# Shaping a minibinder against bacterial phosphoglycolate phosphatase

The target, a bacterial phosphoglycolate phosphatase: MFRLLIFDLDGTLIDSRQDLVNAVNQARAELGLPPIPDQLIASYVGDGAPVLIRRALGPEADEQDVQRALQFFLDYYAEHKLDFTRAYPGVEEALGRLASLQMKMAVLTNKPVGISQAILEGLGLARYFFAVYGGNSFPYKKPHPIGVETLCQQAGVPPEQCLLVGDSAVDVRTARNAGVKVCGVTYGFQPETFKQEPPDWLVNSLLELADLLAASSSSR

The starting minibinder, 68 residues long: MEPMTPEEDEELMRELEALRREVYAARGIDMDDIDDDDPDEFDPDDPLDRAKDEALRAFLRRWREKRR

The two are predicted to dock like this:
């Protein structure tokens, strides 16, 4: 039976696609570059902002351009992070149901922690999580297991009672590295990565996850 | 296993910040000059990353032992 749930942010709790796309293409525009497609940008998300920007600029960008674009991106995104970003359908209801099952819940994202916290506060979701950690919270980001291992210690929960929830292979690898189970979601940015990195469970919504965990709790 | 107290949480995260600073310093990055940046990806084939990972794992093990 799971007692700790650890959620990815982008592509799992929040649909941040449009605001990330806008921030990337604004940064490209500051360097005199044309916009790139929304779906391409979405495919770059999950490994943190510096990786996102390096991918968005391509292999020919020099380090000065990468640093300038990264700064443009971060400055824009800080001011615009909630222009279009919303929780996915059913997320808030699912979090409420999971809280009523006395699940301890946390966020572990490769997004910077400051902006992650601000987004969760702005959407009224922060109250569900005893901890929110970003890519800059630990010496190494996902898929290194440190974030999951730390959250288990903080919650007083052994790894076998921890479930990681995410939309990509990064979360599957993190779970494997930490010795915890992982639930994938189909509605996020990168569910196609599950073909080579299959999760332990796959759900079409967090309400489905809440139903599965409620049923498991009742049968015991 | 009991949840950590707020004081234990604060001390753990302070010590992790110090380890994160060491990782950045080894790569020529002064954390005081950056805000909200991601750390580098872990490379299991890089001996420096492996040594720091061993130190990080020992650190978490020490915290678990301390709380028994």
């Amino acid at each position: 039976m799971f007692r700790l749930l650890i959620f990815d942010l982008d592509g799992t709790l929040i649909d941040s696609r449009q605001d990330l796309v806008n921030a990337v293409n604004q940064a490209r525009a500051e360097l005199g570059l044309p916009p790139i497609p929304d779906q391409l940008i979405a495919s770059y998300v999950g490994d943190g902002a510096p990786v996102l920007i390096r991918r968005a600029l391509g292999p020919e960008a020099d380090e000065q351009d990468v640093q300038r674009a990264l700064q443009f991106f971060l400055d824009y995104y800080a001011e615009h992070k909630l222009d279009f970003t919303r929780a996915y359908p059913g997320v808030e209801e699912a979090l409420g149901r999971l809280a009523s099952l006395q699940m301890k819940m946390a966020v572990l994202t490769n997004k910077p922690v400051g902006i992650s916290q601000a987004i969760l506060e702005g959407l009224g979701l922060a109250r569900y999580f005893f901890a929110v950690y970003g890519g800059n919270s630990f010496p190494y980001k996902k898929p290194h297991p440190i974030g999951v291992e730390t959250l288990c210690q903080q919650a007083g929960v052994p790894p076998e009672q921890c479930l990681l929830v995410g939309d990509s292979a990064v979360d599957v690898r993190t779970a494997r590295n930490a010795g915890v189970k992982v639930c994938g979601v189909t509605y996020g940015f990168q569910p196609e990565t599950f073909k080579q990195e299959p999760p332990d469970w796959l759900v079409n919504s967090l309400l489905e996850l809440a139903d599965l965990l409620a049923a498991s709790s009742s049968s015991r | 296993m009991e949840p950590m107290t707020p004081e234990e949480d604060e001390e753990l995260m302070r010590e992790l910040e110090a380890l994160r600073r060491e990782v950045y310093a080894a790569r020529g990055i002064d954390m005081d000059d950056i805000d909200d940046d991601d750390p580098d990806e872990f490379d299991p084939d890089d001996p420096l990353d492996r040594a720091k990972d061993e130190a990080l794992r020992a650190f978490l093990r020490r915290w678990r032992e301390k709380r028994r």

The site centres on a target loop carrying N136, F138, P139, Y140 and H144, flanked by Y133 on a strand and by a helix bearing I146, E149, Q153 and Q154. The binder meets it with an N-terminal segment, two helices and the loop connecting them. All structures and binding effects described here come from computation, not experiment. Each mutant is built on and compared with the reference, the best design so far.

## The binder's helices and N-terminal segment

In binder helix 2, L56 rests against the target's P139, Y140 and I146, while R64 grazes its Q153. How does L56M+R64L alter recognition of the target? Predicted recognition worsens. The mutant cannot be placed reliably on the target, so no contacts explain the loss.

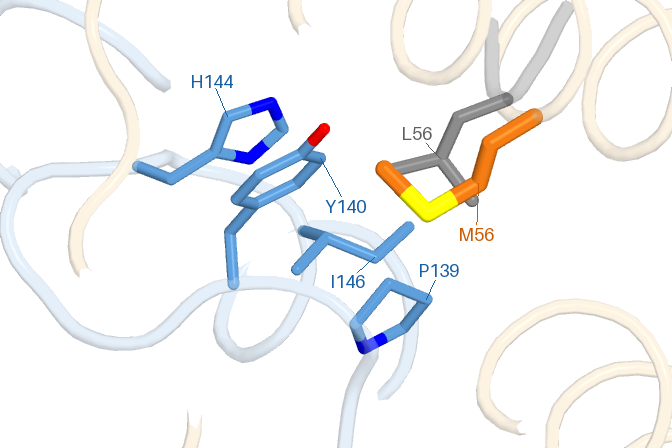
L56M near target P139, Y140, H144 and I146, with the old side chain gray, the new one orange and target residues blue. The close-ups each come from a single predicted structure, whose polar contacts are dashed; the discussion ignores those that don't recur across predictions.

The binder's M13 lies against target Y133 and F138, and its loop residue D36 hydrogen-bonds to target N136. Does M13N+D36S confer improved recognition? No, it is predicted to worsen, and the bound arrangement is uncertain. A short, polar asparagine may be a poor replacement for methionine beside aromatic rings, though D36S could also contribute.

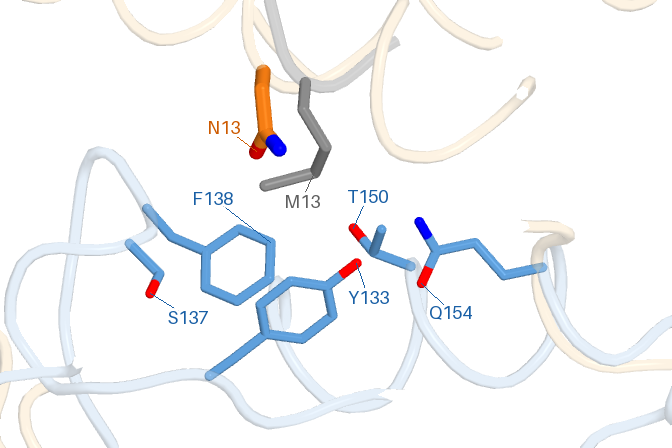
M13N, overlaid on the earlier design's pose, near target Y133 and F138.

Does P3Y+D9H compromise binding, given that the binder's P3 touches target A155 and its D9, in helix 1, touches target Q154? Yes, predicted binding suffers. No dependable model of the complex emerges, leaving the cause open.

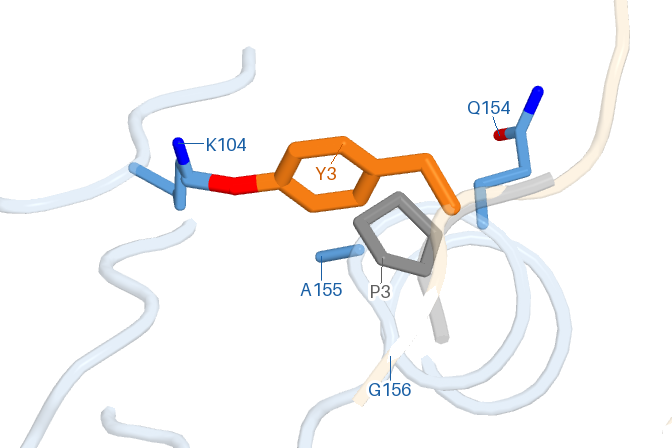
P3Y beside target K104, Q154, A155 and G156.

Binder E2 only brushes target Q153 and G156, and binder L19 only brushes target P139. How does E2D+L19M+L56V, which also shortens the helix 2 leucine, alter recognition? It is about unchanged in the prediction, so the starting design remains the reference. D2 and M19 stay peripheral, while V56 keeps target P139 and I146 but loses Y140. A smaller hydrophobic residue seems tolerable here, at least in this combination.

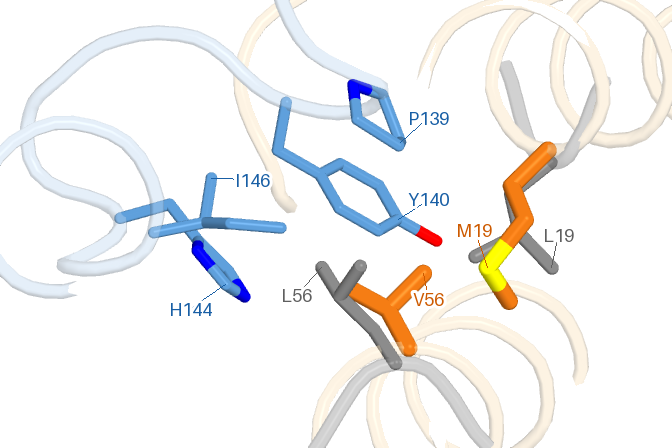
L56V and L19M near target P139, Y140 and I146.

Does P3E+M13Y+L16F improve recognition by replacing the proline beside target A155 and the helix 1 residues covering target F138? No, computed recognition worsens, with no trustworthy pose. Larger rings might crowd the target's aromatic patch, but their effect cannot be separated from that of P3E.

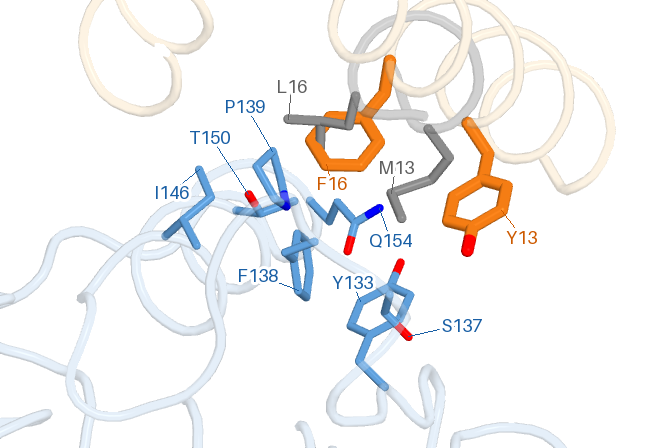
M13Y and L16F, overlaid on the earlier design's pose, near target Y133, F138 and I146.

## Helix 1 and the surface around target Y140

The binder's R20 lies along target N136, F138 and P139, hydrogen-bonding to the N136 backbone, while its D9 meets target Q154. Does D9R+R20V compromise binding relative to the reference? No, it is a large predicted improvement, and this mutant becomes the reference. R9 retains target Q154 and reaches F130, bonding to its backbone. V20 keeps only target P139, which binder L16 now touches too. Arginine's reach and hydrogen-bond donors plausibly help at position 9, although neither substitution is tested alone.

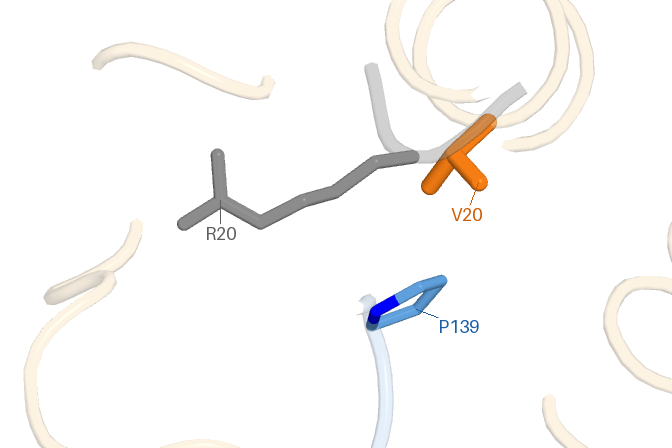
R20V beside target P139, with the old binder laid onto the new pose.

Binder D49, in helix 2, contacts and hydrogen-bonds to target Y140, whereas binder E2 and D35 hardly reach the target. How does E2V+D35T+D49W alter recognition? Predicted recognition worsens sharply. W49 meets target Y140 and H144 without the hydrogen bonds, and binder F42 loses contact with those same residues. The bulky indole may be displacing a useful neighbour.

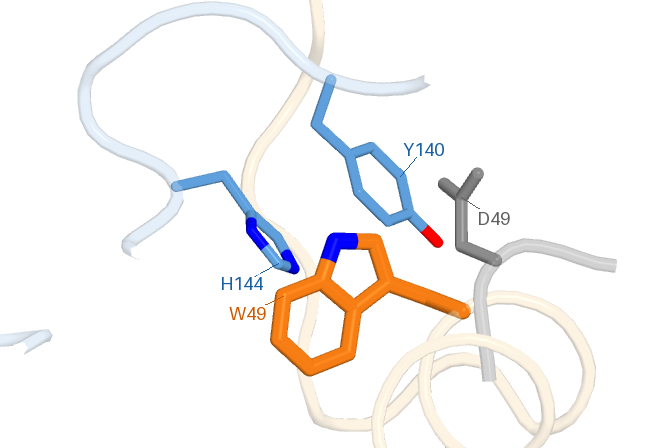
D49W beside target Y140 and H144.

Does R9E+P39E+K52A improve recognition, when the binder's R9 reaches target F130 and Q154, its P39 now touches target K141, and its K52 leans on target Y140? No, the prediction is far worse. E9 makes only faint contact and E39 none that lasts, though A52 still meets target Y140. Glutamate cannot donate arginine's hydrogen bond, which may account for part of the loss.

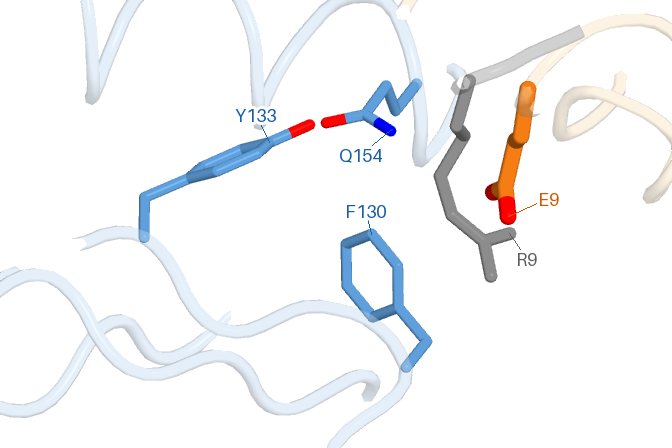
R9E near target F130, Y133 and Q154.

Does M13D+P39L+K52E compromise binding by changing the residues against target Y133 and F138, K141, and Y140, respectively? Yes, modelled binding suffers greatly. D13 hydrogen-bonds to target Y133 but gives up the aromatic packing, L39 meets target P139, and E52 bonds to target Y140. Binder R9 also loses its bond to target F130. The new polar contacts probably cannot repay the cost of putting a charge on a hydrophobic patch.

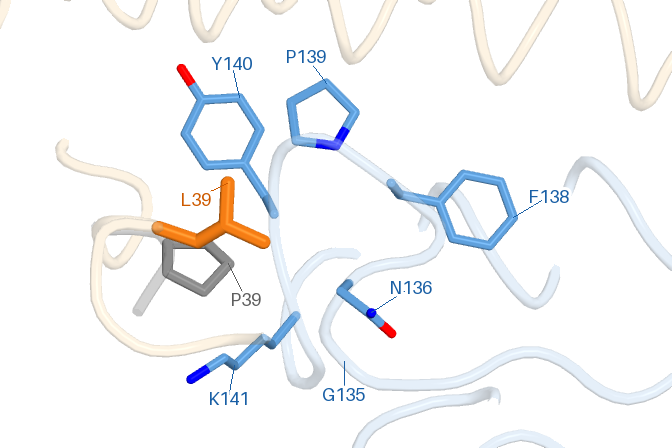
P39L near target N136, P139, Y140 and K141.

## Beside target Q153 and Q154

In the reference, binder L12 skims target T150 and Q154 from helix 1, and binder D40 skims target Y140 from the loop. How does L12H+D40A alter recognition? Predicted recognition improves greatly, and both substitutions enter the reference. H12 settles against target T150 and Q154 and hydrogen-bonds to Q153 and Q154. A40 stays at the margin, while binder L16 gains target I146. Histidine's polar ring likely suits the glutamine amides better than leucine does, though removing the charge at position 40 may help too.

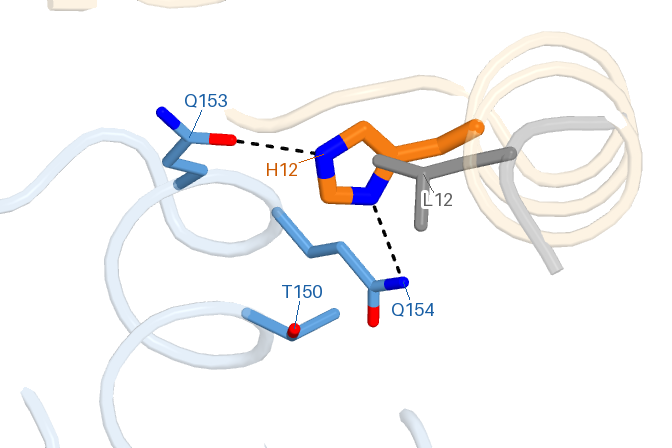
L12H beside target T150, Q153 and Q154.

Binder L60 lies against target I146, E149 and Q153, while binder D36 now only grazes target N136. Does D36N+L60S confer improved recognition? No, it is expected to be far worse. S60 hydrogen-bonds to target Q153 but loses the leucine's packing, and N36 has no stable partner. Serine is probably too small and polar to cover this face of the target helix.

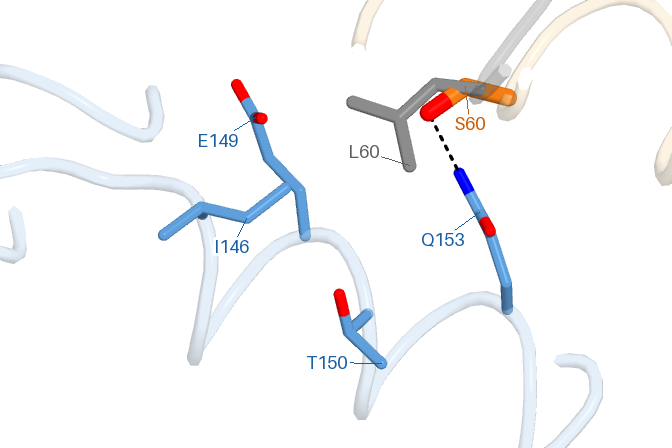
L60S near target I146, E149, T150 and Q153.

## The connecting loop and helix 2

Does D36E+K52E compromise binding by lengthening the acid near target N136 and reversing the charge beside target Y140? Yes, predicted binding falls steeply. E36 remains marginal, E52 keeps its contact with target Y140 and adds a hydrogen bond, and binder L16 loses target I146. These contacts hardly explain so large a drop. One possibility is that another acid sits badly near the binder's own D49 and D53.

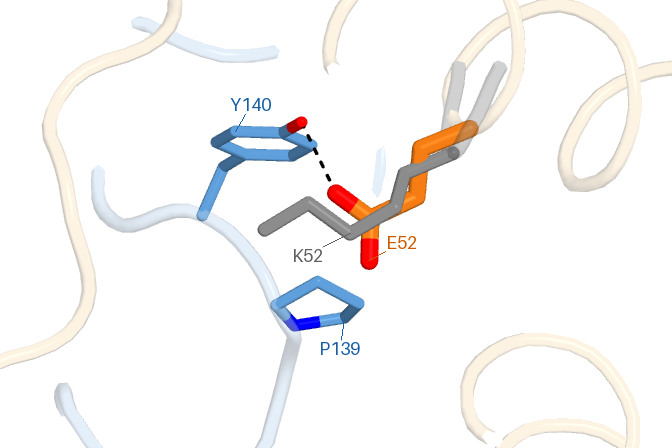
K52E beside target P139 and Y140.

Binder M13 covers target Y133 and F138, and binder F42 nestles against target Y140 and H144. How does M13D+F42Y alter recognition? Computed recognition is much worse, and no reliable pose is found. This fits a preference for methionine at position 13, although the added hydroxyl at 42 may share the blame.

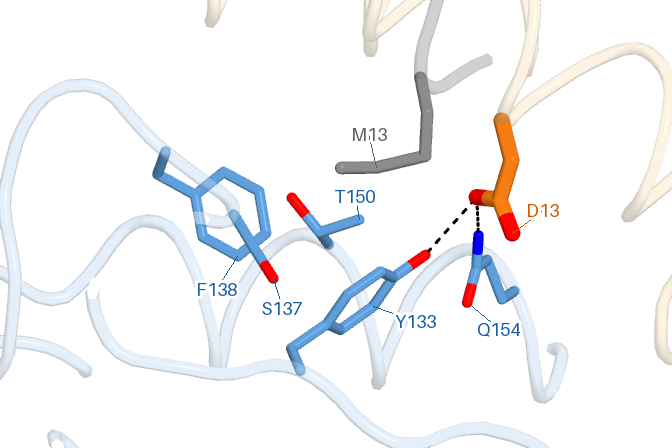
M13D near target Y133, S137 and F138.

Does F42A+R57M improve recognition by removing that same phenylalanine ring along with the salt bridge from binder R57 to target E149? No, predicted recognition deteriorates severely. The complex is too uncertain to reveal new contacts, but lost aromatic packing, lost charge pairing or both could be responsible.

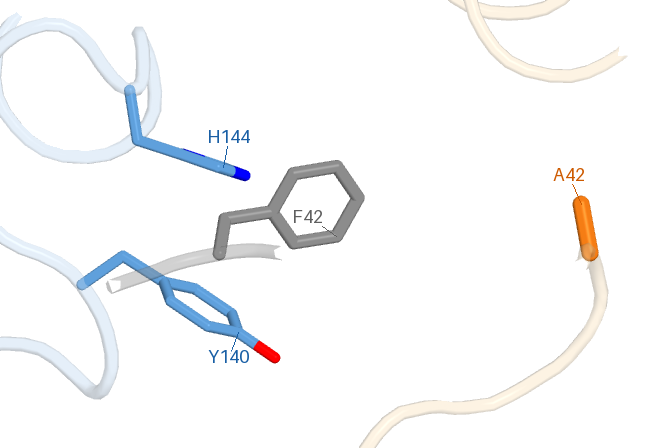
F42A, overlaid on the earlier design's pose, beside target Y140 and H144.

The binder's V20 touches target P139, its D36 brushes target N136, and its P39 meets target K141. Does V20R+D36G+P39F compromise binding? No, it is a predicted improvement and becomes the reference. The restored R20 regains target N136 and F138, including the N136 backbone bond. F39 fits against target P112, G135 and N136, while G36 lightly approaches target P50, L70 and L74. Broader coverage around target N136 may explain the gain, which comes even though binder R9 lets go of target F130.

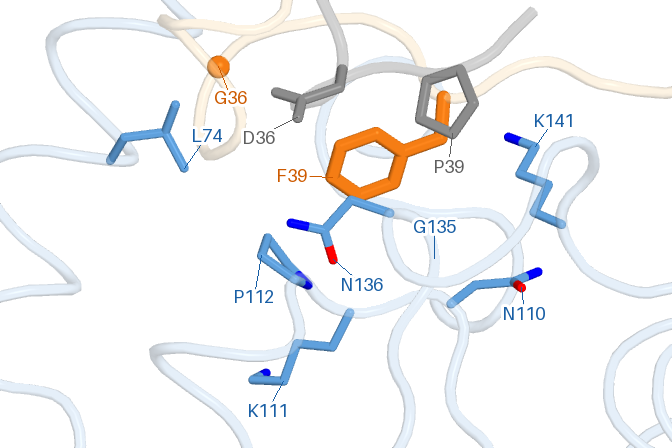
P39F and D36G near target L74, P112, G135 and N136.

How does D49E+R57E alter recognition, given that binder D49 hydrogen-bonds to target Y140 and binder R57 pairs with target E149? Recognition is predicted to worsen greatly. E49 touches target Y140 without the bond, E57 finds no steady partner, and binder F39 loses its new contacts. Repulsion from target E149 and a poorer fit of the longer acid at 49 are both plausible causes.

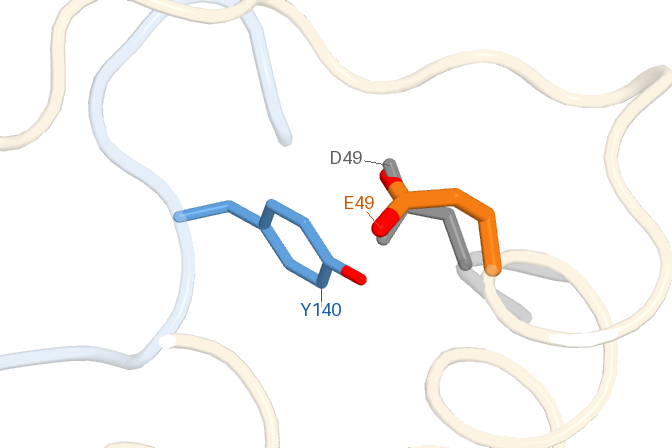
D49E beside target Y140.

## The whole interface

The best design overall carries D9R+L12H+D36G+P39F+D40A and is predicted to bind far better than the start.

Its sequence: MEPMTPEEREEHMRELEALRREVYAARGIDMDDIDGDDFAEFDPDDPLDRAKDEALRAFLRRWREKRR

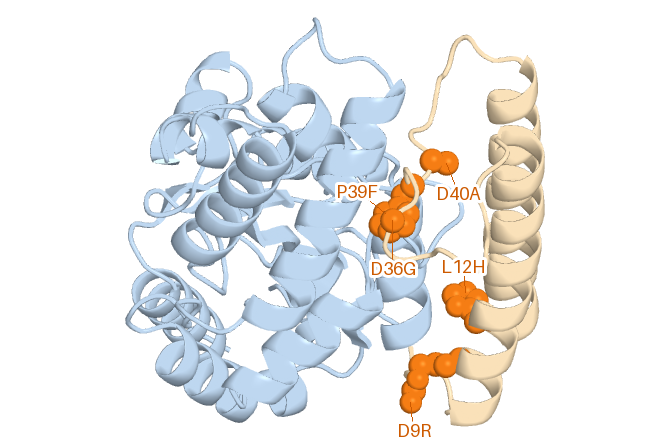
The final complex, with the target pale blue, the binder pale orange and side chains that differ from the start as orange spheres.

What does this target want from a binder? Because the substitutions come in groups, preferences at single positions remain inferences. The predictions favor a hydrophobic centre: binder M13 and L16 over target F138, F42 against target Y140 and H144, and L60 with leucine or valine at 56 over target I146. In the binder loop, they favor phenylalanine at 39, facing target P112, accompanied by small, uncharged residues at 36 and 40.

Around that centre, they favor well-matched polar groups: binder R9 and H12 near target Q154, R20 at the target's N136 backbone (though valine also serves), a short acid at 49 bonding to target Y140, and R57 opposite target E149. They disfavor mutants with acids at binder positions 9, 13, 52 or 57, tryptophan or glutamate at 49, or small side chains at 42 or 60. A new hydrogen bond is not enough to improve predicted binding when it comes with lost packing or an ill-placed charge.